Side-chain recognition between a minibinder and a bacterial ThuA-like protein

The starting design is a helical minibinder of 93 residues that lies across the loops and strands of its target, a bacterial ThuA-like domain-containing protein. All structures here are modelled, and every verdict on binding comes from a prediction, not a measurement.

Target sequence: MADAVFLGGDRYHKAEEAHAGIGPVLENAGLKVHYTSDFASLDADLFEGAKLLVILRDGMEWPNGHDADPERWMQPHQEEAIEQFVLSGGSFLVMHNSAWNYPWDGGYRRTVAGYFQFHPPYMHFDVHITDKDHPITRGVEDYEIEDEQHFIWFDNDRVDLFATSQGKDGRESASGYSYEYGKGRVAYLANGHRLVVLQHPSVQKLLTNAVNWLLRK

Starting design: GLRELFEKLIAVLRKFIRKVHESEDDDSEEGDDHEKRFYQGIQIAQNLIDTGKMFLENSKIVLEYAIELVREVGGDESVDEEVEVMKEVIKAL

Co-folded model of the target and the binder:
């Protein structure tokens, strides 16, 4: 029986890197982690007994090969399972691209409270800690990072925004937000394209703080 | 109308996804980035078709980036017709 379920890996992000960058943070928090790349296994039975769901994976799969169009993998029963998990007191860490190409309307969208729009090329940009009093930002200062700057719509009236990104062109987007949803907690962290990004000292601090907050520690 | 225009946009973006697949390494960061750029444009067009609403403020920016990439992948002069379709979408937004 696992304390955390961690779905990592897609066409553009190696599961091994996601697991190596985030897994130690989860294990250091005392969680027994079920690591998986099997997106189809996410359901209410898998979540039984778990405290935390972590996803670093987009919403696409290629069942017919790279030369065919991708398909959305998340099914309505999985959206329901995730939403009910959180509403009932589970917590959800939404990493990086885990708001891209998921169903626009339904339980997943309501739970994530955001929706990915696009990113510029992989490059250097700034992350500004906009709420220094937030538990997730404790001990974290503004930082520079090389990553994909993810532009994400988020439900401004539902979430606590604690970090923004700013590209060299001056454009800003959310880099971190959190909120309580029913009895559970949700946090979004934008940085995470590669292992070196996940291992950035500031990202590691945010991850550690986020996991502690999500677990109510 | 607008639906037909968005469907033309999707067709253009799919064409350039195929060009990326034909001309770039599967494992290259550049090829992956190019491919994702076009899928982001397809996501915008499909959501507009399906819902009639979406995050319009950033849609122009996404399409402007996609135009730049279409010219890079296909060559400036040889893609003028495709770029005009994309500009018509931006104008309609």
């Amino acid at each position: 029986m696992a304390d955390a379920v961690f779905l990592g890996g897609d066409r553009y992000h190696k599961a091994e890197e996601a697991h190596a960058g985030i897994g130690p943070v989860l294990e250091n928090a005392g969680l027994k982690v079920h690591y998986t790349s099997d997106f189809a296994s996410l359901d209410a039975d898998l979540f039984e007994g778990a405290k935390l769901l972590v996803i670093l994976r987009d919403g696409m799969e290629w069942p017919n090969g790279h030369d065919a169009d991708p398909e959305r993998w998340m099914q309505p029963h999985q959206e329901e399972a995730i939403e009910q998990f959180v509403l009932s007191g589970g917590s959800f860490l939404v990493m990086h691209n885990s708001a891209w190409n998921y169903p626009w309307d339904g339980g997943y969208r309501r739970t994530v409270a955001g929706y990915f729009q696009f990113h510029p090329p992989y490059m250097h940009f700034d992350v500004h800690i906009t709420d220094k009093d937030h538990p997730i930002t404790r001990g974290v200062e503004d930082y520079e990072i090389e990553d994909e700057q993810h532009f994400i719509w988020f439900d401004n009236d539902r979430v606590d925004l604690f970090a923004t990104s700013q590209g060299k062109d001056g454009r800003e987007s959310a880099s971190g937000y959190s909120y309580e949803y029913g009895k559970g907690r949700v946090a979004y962290l934008a940085n995470g394209h590669r292992l070196v990004v996940l291992q950035h000292p500031s990202v590691q601090k945010l991850l550690t703080n986020a996991v502690n907050w999500l677990l109510r520690k | 109308g607008l639906r037909e225009l968005f469907e033309k946009l999707i067709a253009v973006l799919r064409k350039f996804i195929r060009k990326v697949h034909e001309s770039e390494d599967d494992d290259s960061e550049e090829g992956d980035d190019h491919e994702k750029r076009f899928y982001q444009g397809i996501q915008i067009a499909q959501n507009l078709i399906d819902t009639g609403k979406m995050f319009l403020e950033n849609s122009k920016i996404v399409l402007e980036y996609a135009i730049e990439l279409v010219r890079e992948v296909g060559g400036d002069e040889s893609v003028d017709e495709e770029v005009e379709v994309m500009k018509e979408v931006i104008k309609a937004l």

The binder's second helix supplies most of the contacts, running from the target's Arg11 and Tyr12 past Trp100 to Tyr115. The first helix meets the target loop bearing His66 and Asp69, while the third helix and the loop before it cover the target's Gln117, Phe118 and Trp153.

The first candidate changes the binder's glutamine 43 to aspartate. This second-helix glutamine rests on the target's Tyr115 and hydrogen-bonds to Trp100 and the backbones of Asn101 and Phe116. The candidate ranks higher than the start and becomes the best design so far. Aspartate forms a salt bridge with the target's Arg72 and a hydrogen bond to Tyr115, suggesting that a charged partner suits this site better than a neutral amide.

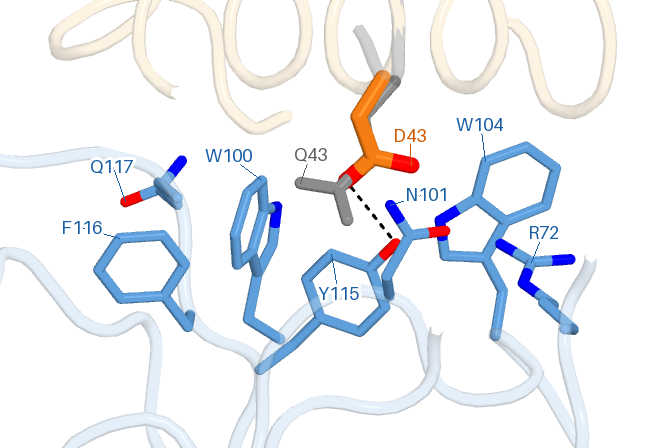
Glutamine 43 to aspartate, with the old side chain gray, the new one orange, and target residues including Arg72, Trp100 and Tyr115 blue. Only one of the repeated predictions is pictured each time, with dashes for its possible hydrogen bonds; the discussion ignores those that don't recur across predictions.

On the same helix, arginine 37 to threonine replaces a side chain lying against the target's His119 and Pro121. Predicted affinity is lower, and arginine stays. Threonine makes no lasting contact with the target, probably because it is too short to reach this loop.

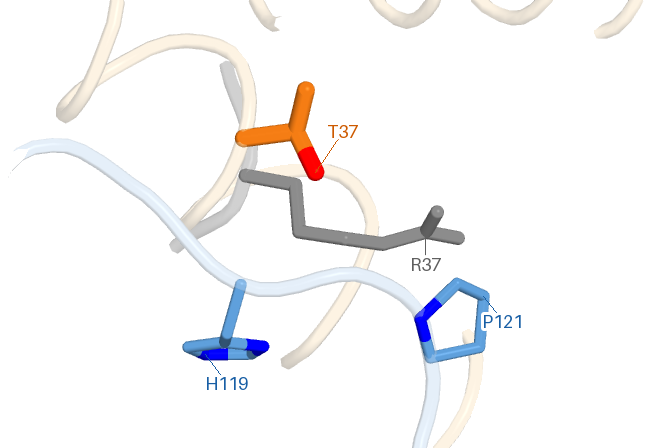
Arginine 37 to threonine, beside the target's His119 and Pro121.

Aspartate 26 to tyrosine alters a binder loop residue that touches and hydrogen-bonds to the target's His66. The candidate ranks about level with the best design so far and is set aside. Tyrosine makes the same kinds of contact with His66, so its ring appears to add little.

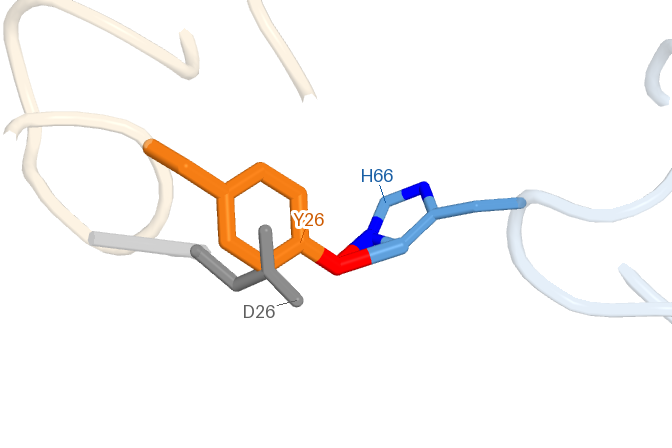
Aspartate 26 to tyrosine near the target's His66, with the old binder laid onto the new pose.

The binder's Asp32, in the second helix, sits against the target's Tyr12. Mutating aspartate 32 to leucine is predicted to strengthen binding, and the change is carried forward. Leucine contacts both Tyr12 and the target's Arg11. An aromatic ring and the hydrocarbon stem of an arginine plausibly suit a nonpolar neighbor better than a carboxylate, which is costly to strip of water.

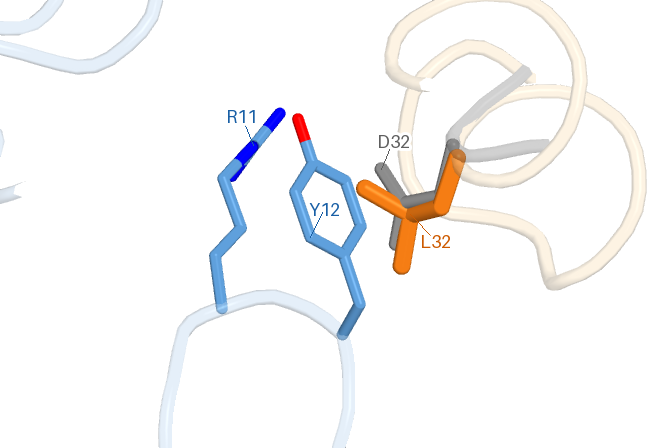
Aspartate 32 to leucine, with the target's Arg11 and Tyr12.

Tyrosine 39 to glycine removes a second-helix side chain that nestles against the target's Trp62, Pro70 and Trp100 and hydrogen-bonds to Asp69. This candidate ranks far lower and is dropped. Glycine only grazes Trp100. Lost packing is the likely cause, and glycine may also loosen the helix.

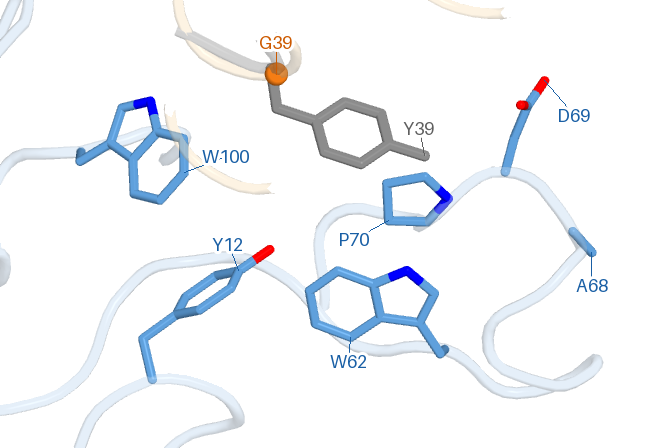
Tyrosine 39 to glycine, among target residues including Trp62, Asp69, Pro70 and Trp100.

Leucine 32 to glycine takes away the side chain now resting on the target's Arg11 and Tyr12. The design is predicted to bind more weakly, so leucine is retained. Only a faint contact with Tyr12 survives, which supports the idea that this patch needs a side chain to cover it.

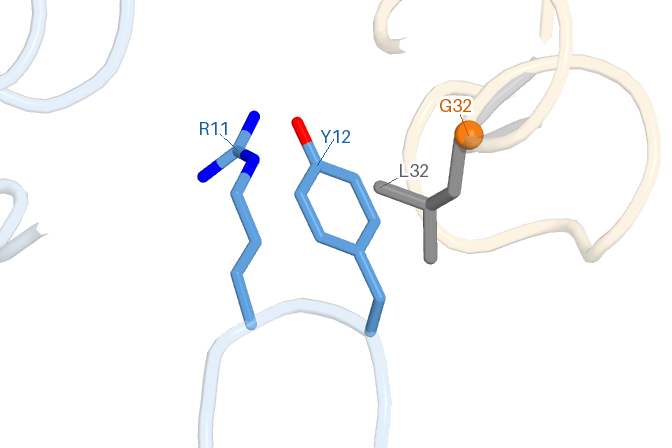
Leucine 32 to glycine, next to the target's Arg11 and Tyr12.

In the first helix, histidine 21 to asparagine changes a residue that touches the target's Asp67 and hydrogen-bonds to the backbone of His66. Predicted affinity is essentially unchanged, and histidine stays. Asparagine keeps the backbone bond but not the Asp67 contact. The hydrogen bond from the binder's Tyr39 to the target's Asp69 also disappears, apparently at little cost.

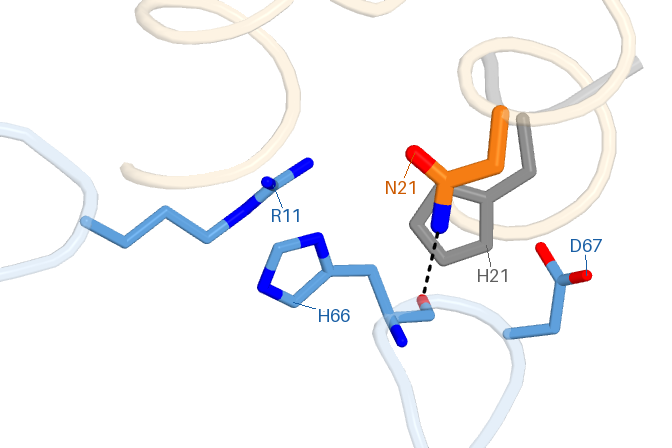
Histidine 21 to asparagine, with the target's Arg11, His66 and Asp67.

Glutamate 64 to methionine replaces a third-helix residue that forms a salt bridge with the target's Arg171. The ranking hardly moves, and the mutation is not kept. Methionine finds no stable partner on the target, so the ion pair seems to contribute little, as is common where water competes for the charges.

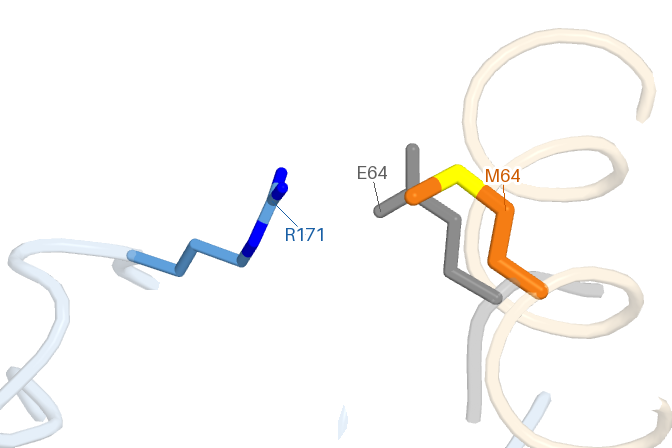
Glutamate 64 to methionine, near the target's Arg171.

Tyrosine 39 to asparagine puts a small amide in place of the ring that meets the target's Trp62, Asp69, Pro70 and Trp100. The mutation is predicted to weaken binding, and tyrosine remains. Asparagine touches the target's Met60 and Trp100 but loses the other partners. As with glycine, the missing ring contacts with Trp62 and Pro70 offer the simplest explanation.

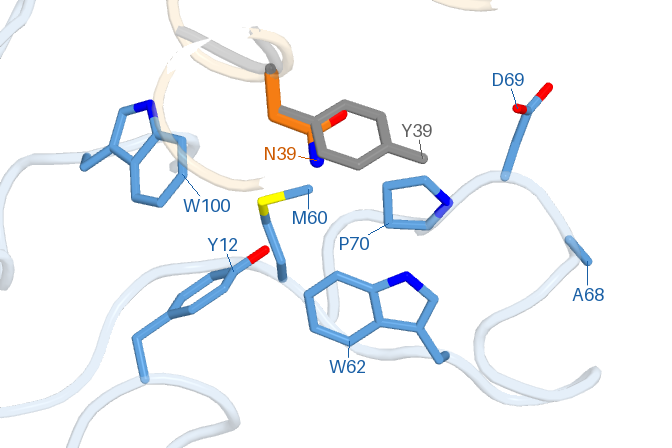
Tyrosine 39 to asparagine, with target residues including Met60, Trp62, Pro70 and Trp100.

Early in the second helix, glutamate 29 to aspartate shortens an acid paired with the target's Arg194. The candidate ranks about the same and is not adopted. The salt bridge persists, suggesting that the flexible arginine accommodates either length.

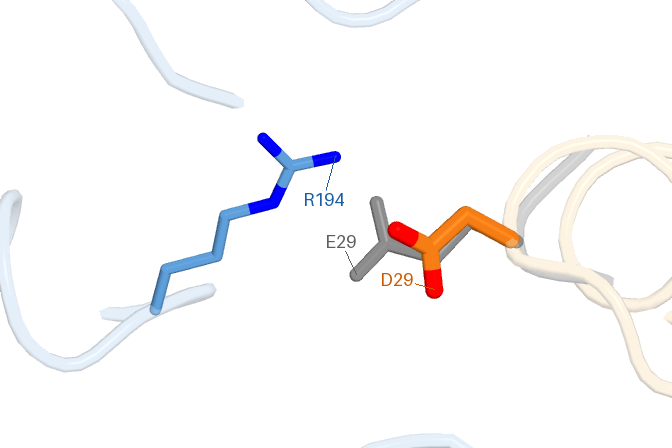
Glutamate 29 to aspartate, opposite the target's Arg194.

The binder's Lys36, also in the second helix, lies along the target's Tyr12, Trp100 and His119 and forms a salt bridge with Glu148. Changing lysine 36 to arginine leaves predicted affinity about where it was, so lysine is kept. Arginine preserves those contacts and adds hydrogen bonds to the target's His119 and His193, which may merely replace bonds to water.

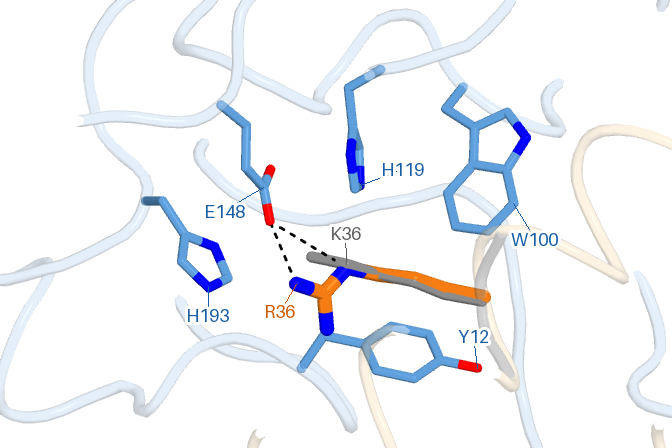
Lysine 36 to arginine, among the target's Tyr12, Trp100, His119, Glu148 and His193.

The next candidate combines aspartate 26 to proline with valine 62 to glycine. In the best design so far, the loop aspartate lies near the like charge of the target's Asp67, and the third-helix valine contacts the target's Phe118. The pair ranks higher, and both mutations are carried forward. Proline rests on the target's His66, which also gains a hydrogen bond from the binder's Asp27, while glycine scarcely reaches Phe118. Relief of charge repulsion may contribute, but neither mutation is tested alone, so neither can take the credit.

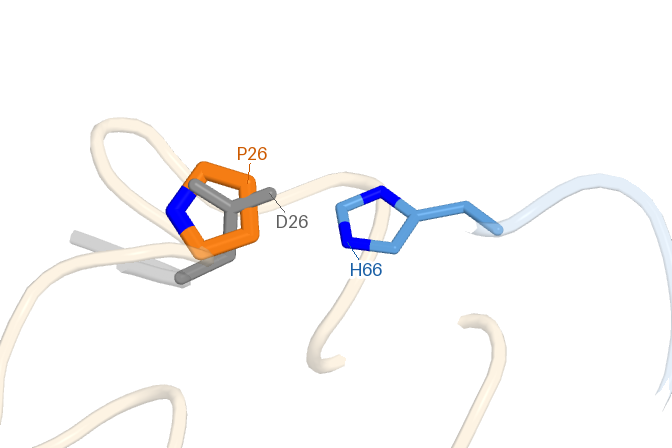
Aspartate 26 to proline, beside the target's His66.

Arginine 37 to tyrosine offers an aromatic ring in place of the long, charged side chain on the target's His119 and Pro121. Predicted affinity is far lower, and arginine again stays. Tyrosine touches His119 but not Pro121, and contacts lapse elsewhere, including that of the binder's Lys36 with His119. Threonine and tyrosine both lose the charge and the Pro121 contact, so either may matter, though the contacts do not explain the size of this drop.

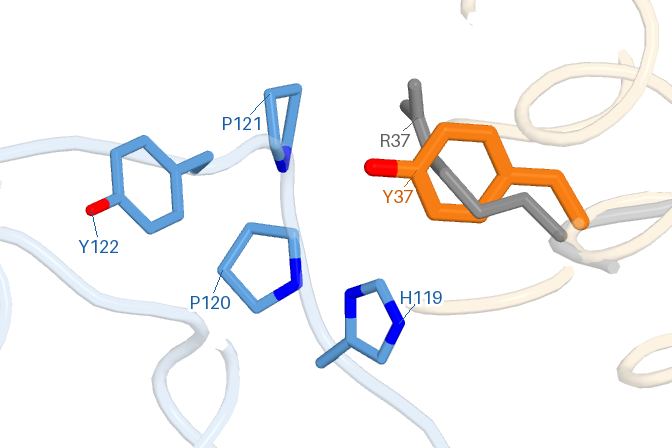
Arginine 37 to tyrosine, with the target's His119, Pro120, Pro121 and Tyr122.

Lysine 36 to isoleucine removes the charge from a residue that pairs with the target's Glu148, leans on Tyr12, Trp100 and His119, and now hydrogen-bonds to His119. The candidate is predicted to bind about as tightly and is set aside. Isoleucine retains only the contacts with Tyr12 and Trp100. Lysine and arginine share these, so packing may count for more here than charge.

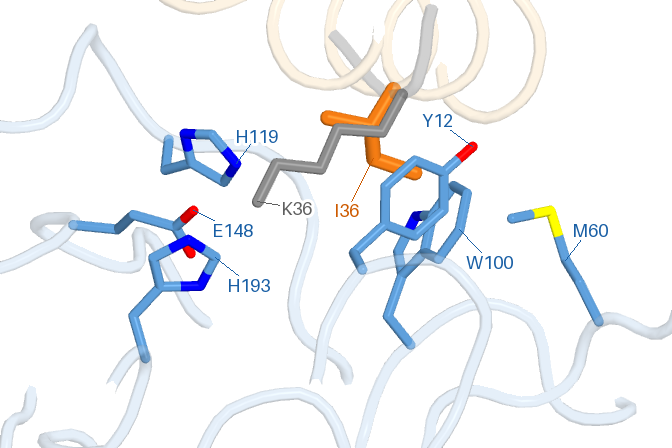
Lysine 36 to isoleucine, with target residues including Tyr12, Trp100, His119 and Glu148.

In the loop before the third helix, phenylalanine 55 to serine replaces a ring that contacts the target's Trp104, Tyr115, Gln117 and Trp153. The candidate is predicted to bind more tightly and becomes the best design so far. Serine still touches Trp153, and its backbone hydrogen-bonds to Gln117. Elsewhere, lapsed contacts return between the binder's Tyr39 and Asp43 and the target's Trp100 and Arg72, respectively. The smaller residue may let the second helix settle more favorably.

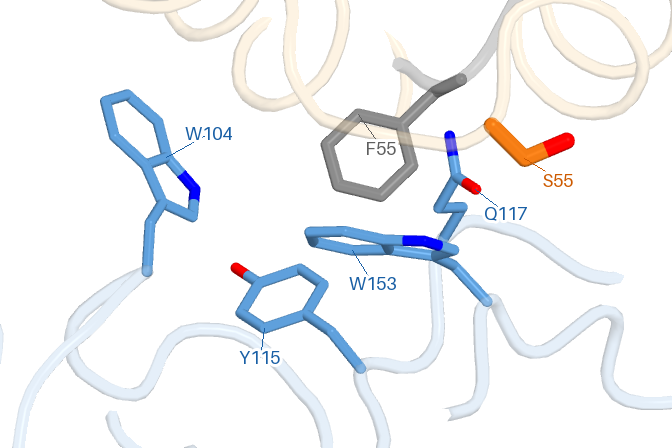
Phenylalanine 55 to serine, among the target's Trp104, Tyr115, Gln117 and Trp153.

Leucine 32 to tyrosine enlarges the side chain covering the target's Arg11 and Tyr12. There is no clear change in rank, and leucine stays. Tyrosine covers the same residues, consistent with a patch that accepts either aliphatic or aromatic bulk.

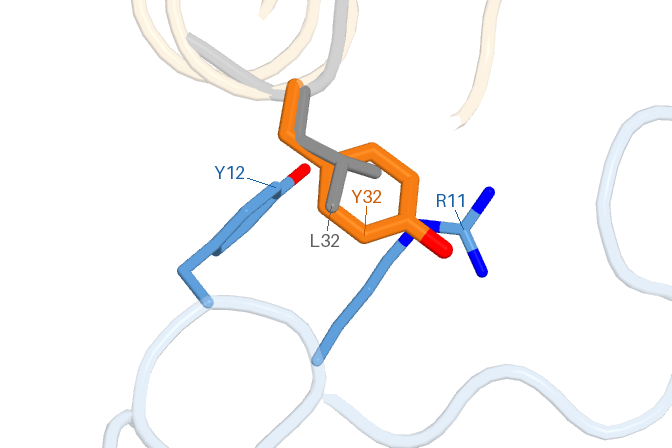
Leucine 32 to tyrosine, alongside the target's Arg11 and Tyr12.

Proline 26 to asparagine exchanges the rigid loop residue on the target's His66 for a flexible, neutral one. Predicted affinity holds about steady, and proline is retained. Asparagine only brushes His66, so neither that contact nor proline's rigidity appears essential.

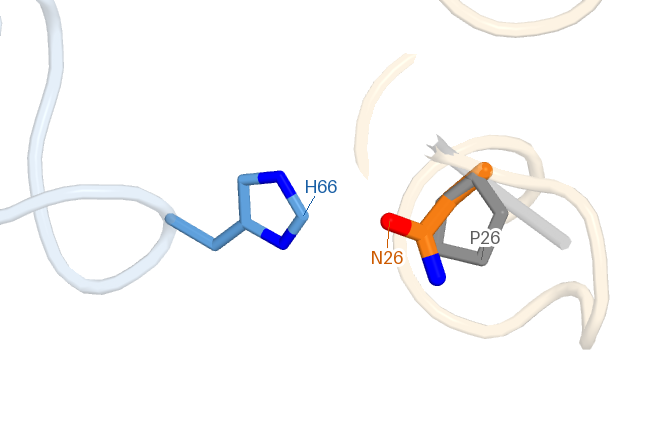
Proline 26 to asparagine, near the target's His66.

The best design overall carries glutamine 43 to aspartate, aspartate 32 to leucine, aspartate 26 to proline, valine 62 to glycine and phenylalanine 55 to serine. It ranks far higher than the start, and its interface is predicted with confidence.

Final design: GLRELFEKLIAVLRKFIRKVHESEDPDSEEGLDHEKRFYQGIDIAQNLIDTGKMSLENSKIGLEYAIELVREVGGDESVDEEVEVMKEVIKAL

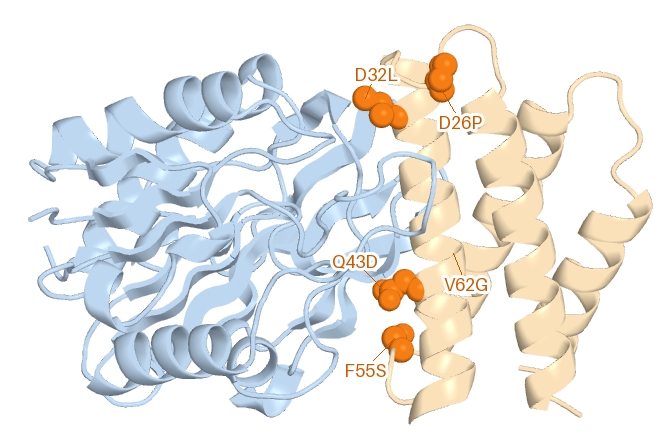
The final complex, with the target pale blue, the binder pale orange and the side chains that differ from the start as orange spheres.

Against this target, the predictions favor a binder anchored by its second helix. They favor leucine or tyrosine at position 32 over the target's Arg11 and Tyr12, arginine at 37 along His119 and Pro121, tyrosine at 39 against Trp62, Pro70 and Trp100, and aspartate at 43 facing Arg72 and Tyr115. Beyond that helix, they prefer serine to phenylalanine at binder position 55, and they favor an uncharged residue at 26 together with glycine at 62, supported only as a pair. Binder position 36 accepts lysine, arginine or isoleucine, and positions 21, 29 and 64 tolerate the substitutions tried. The changes to avoid, by these predictions, are glycine or aspartate at 32, threonine or tyrosine at 37, and a small residue in place of the ring at 39.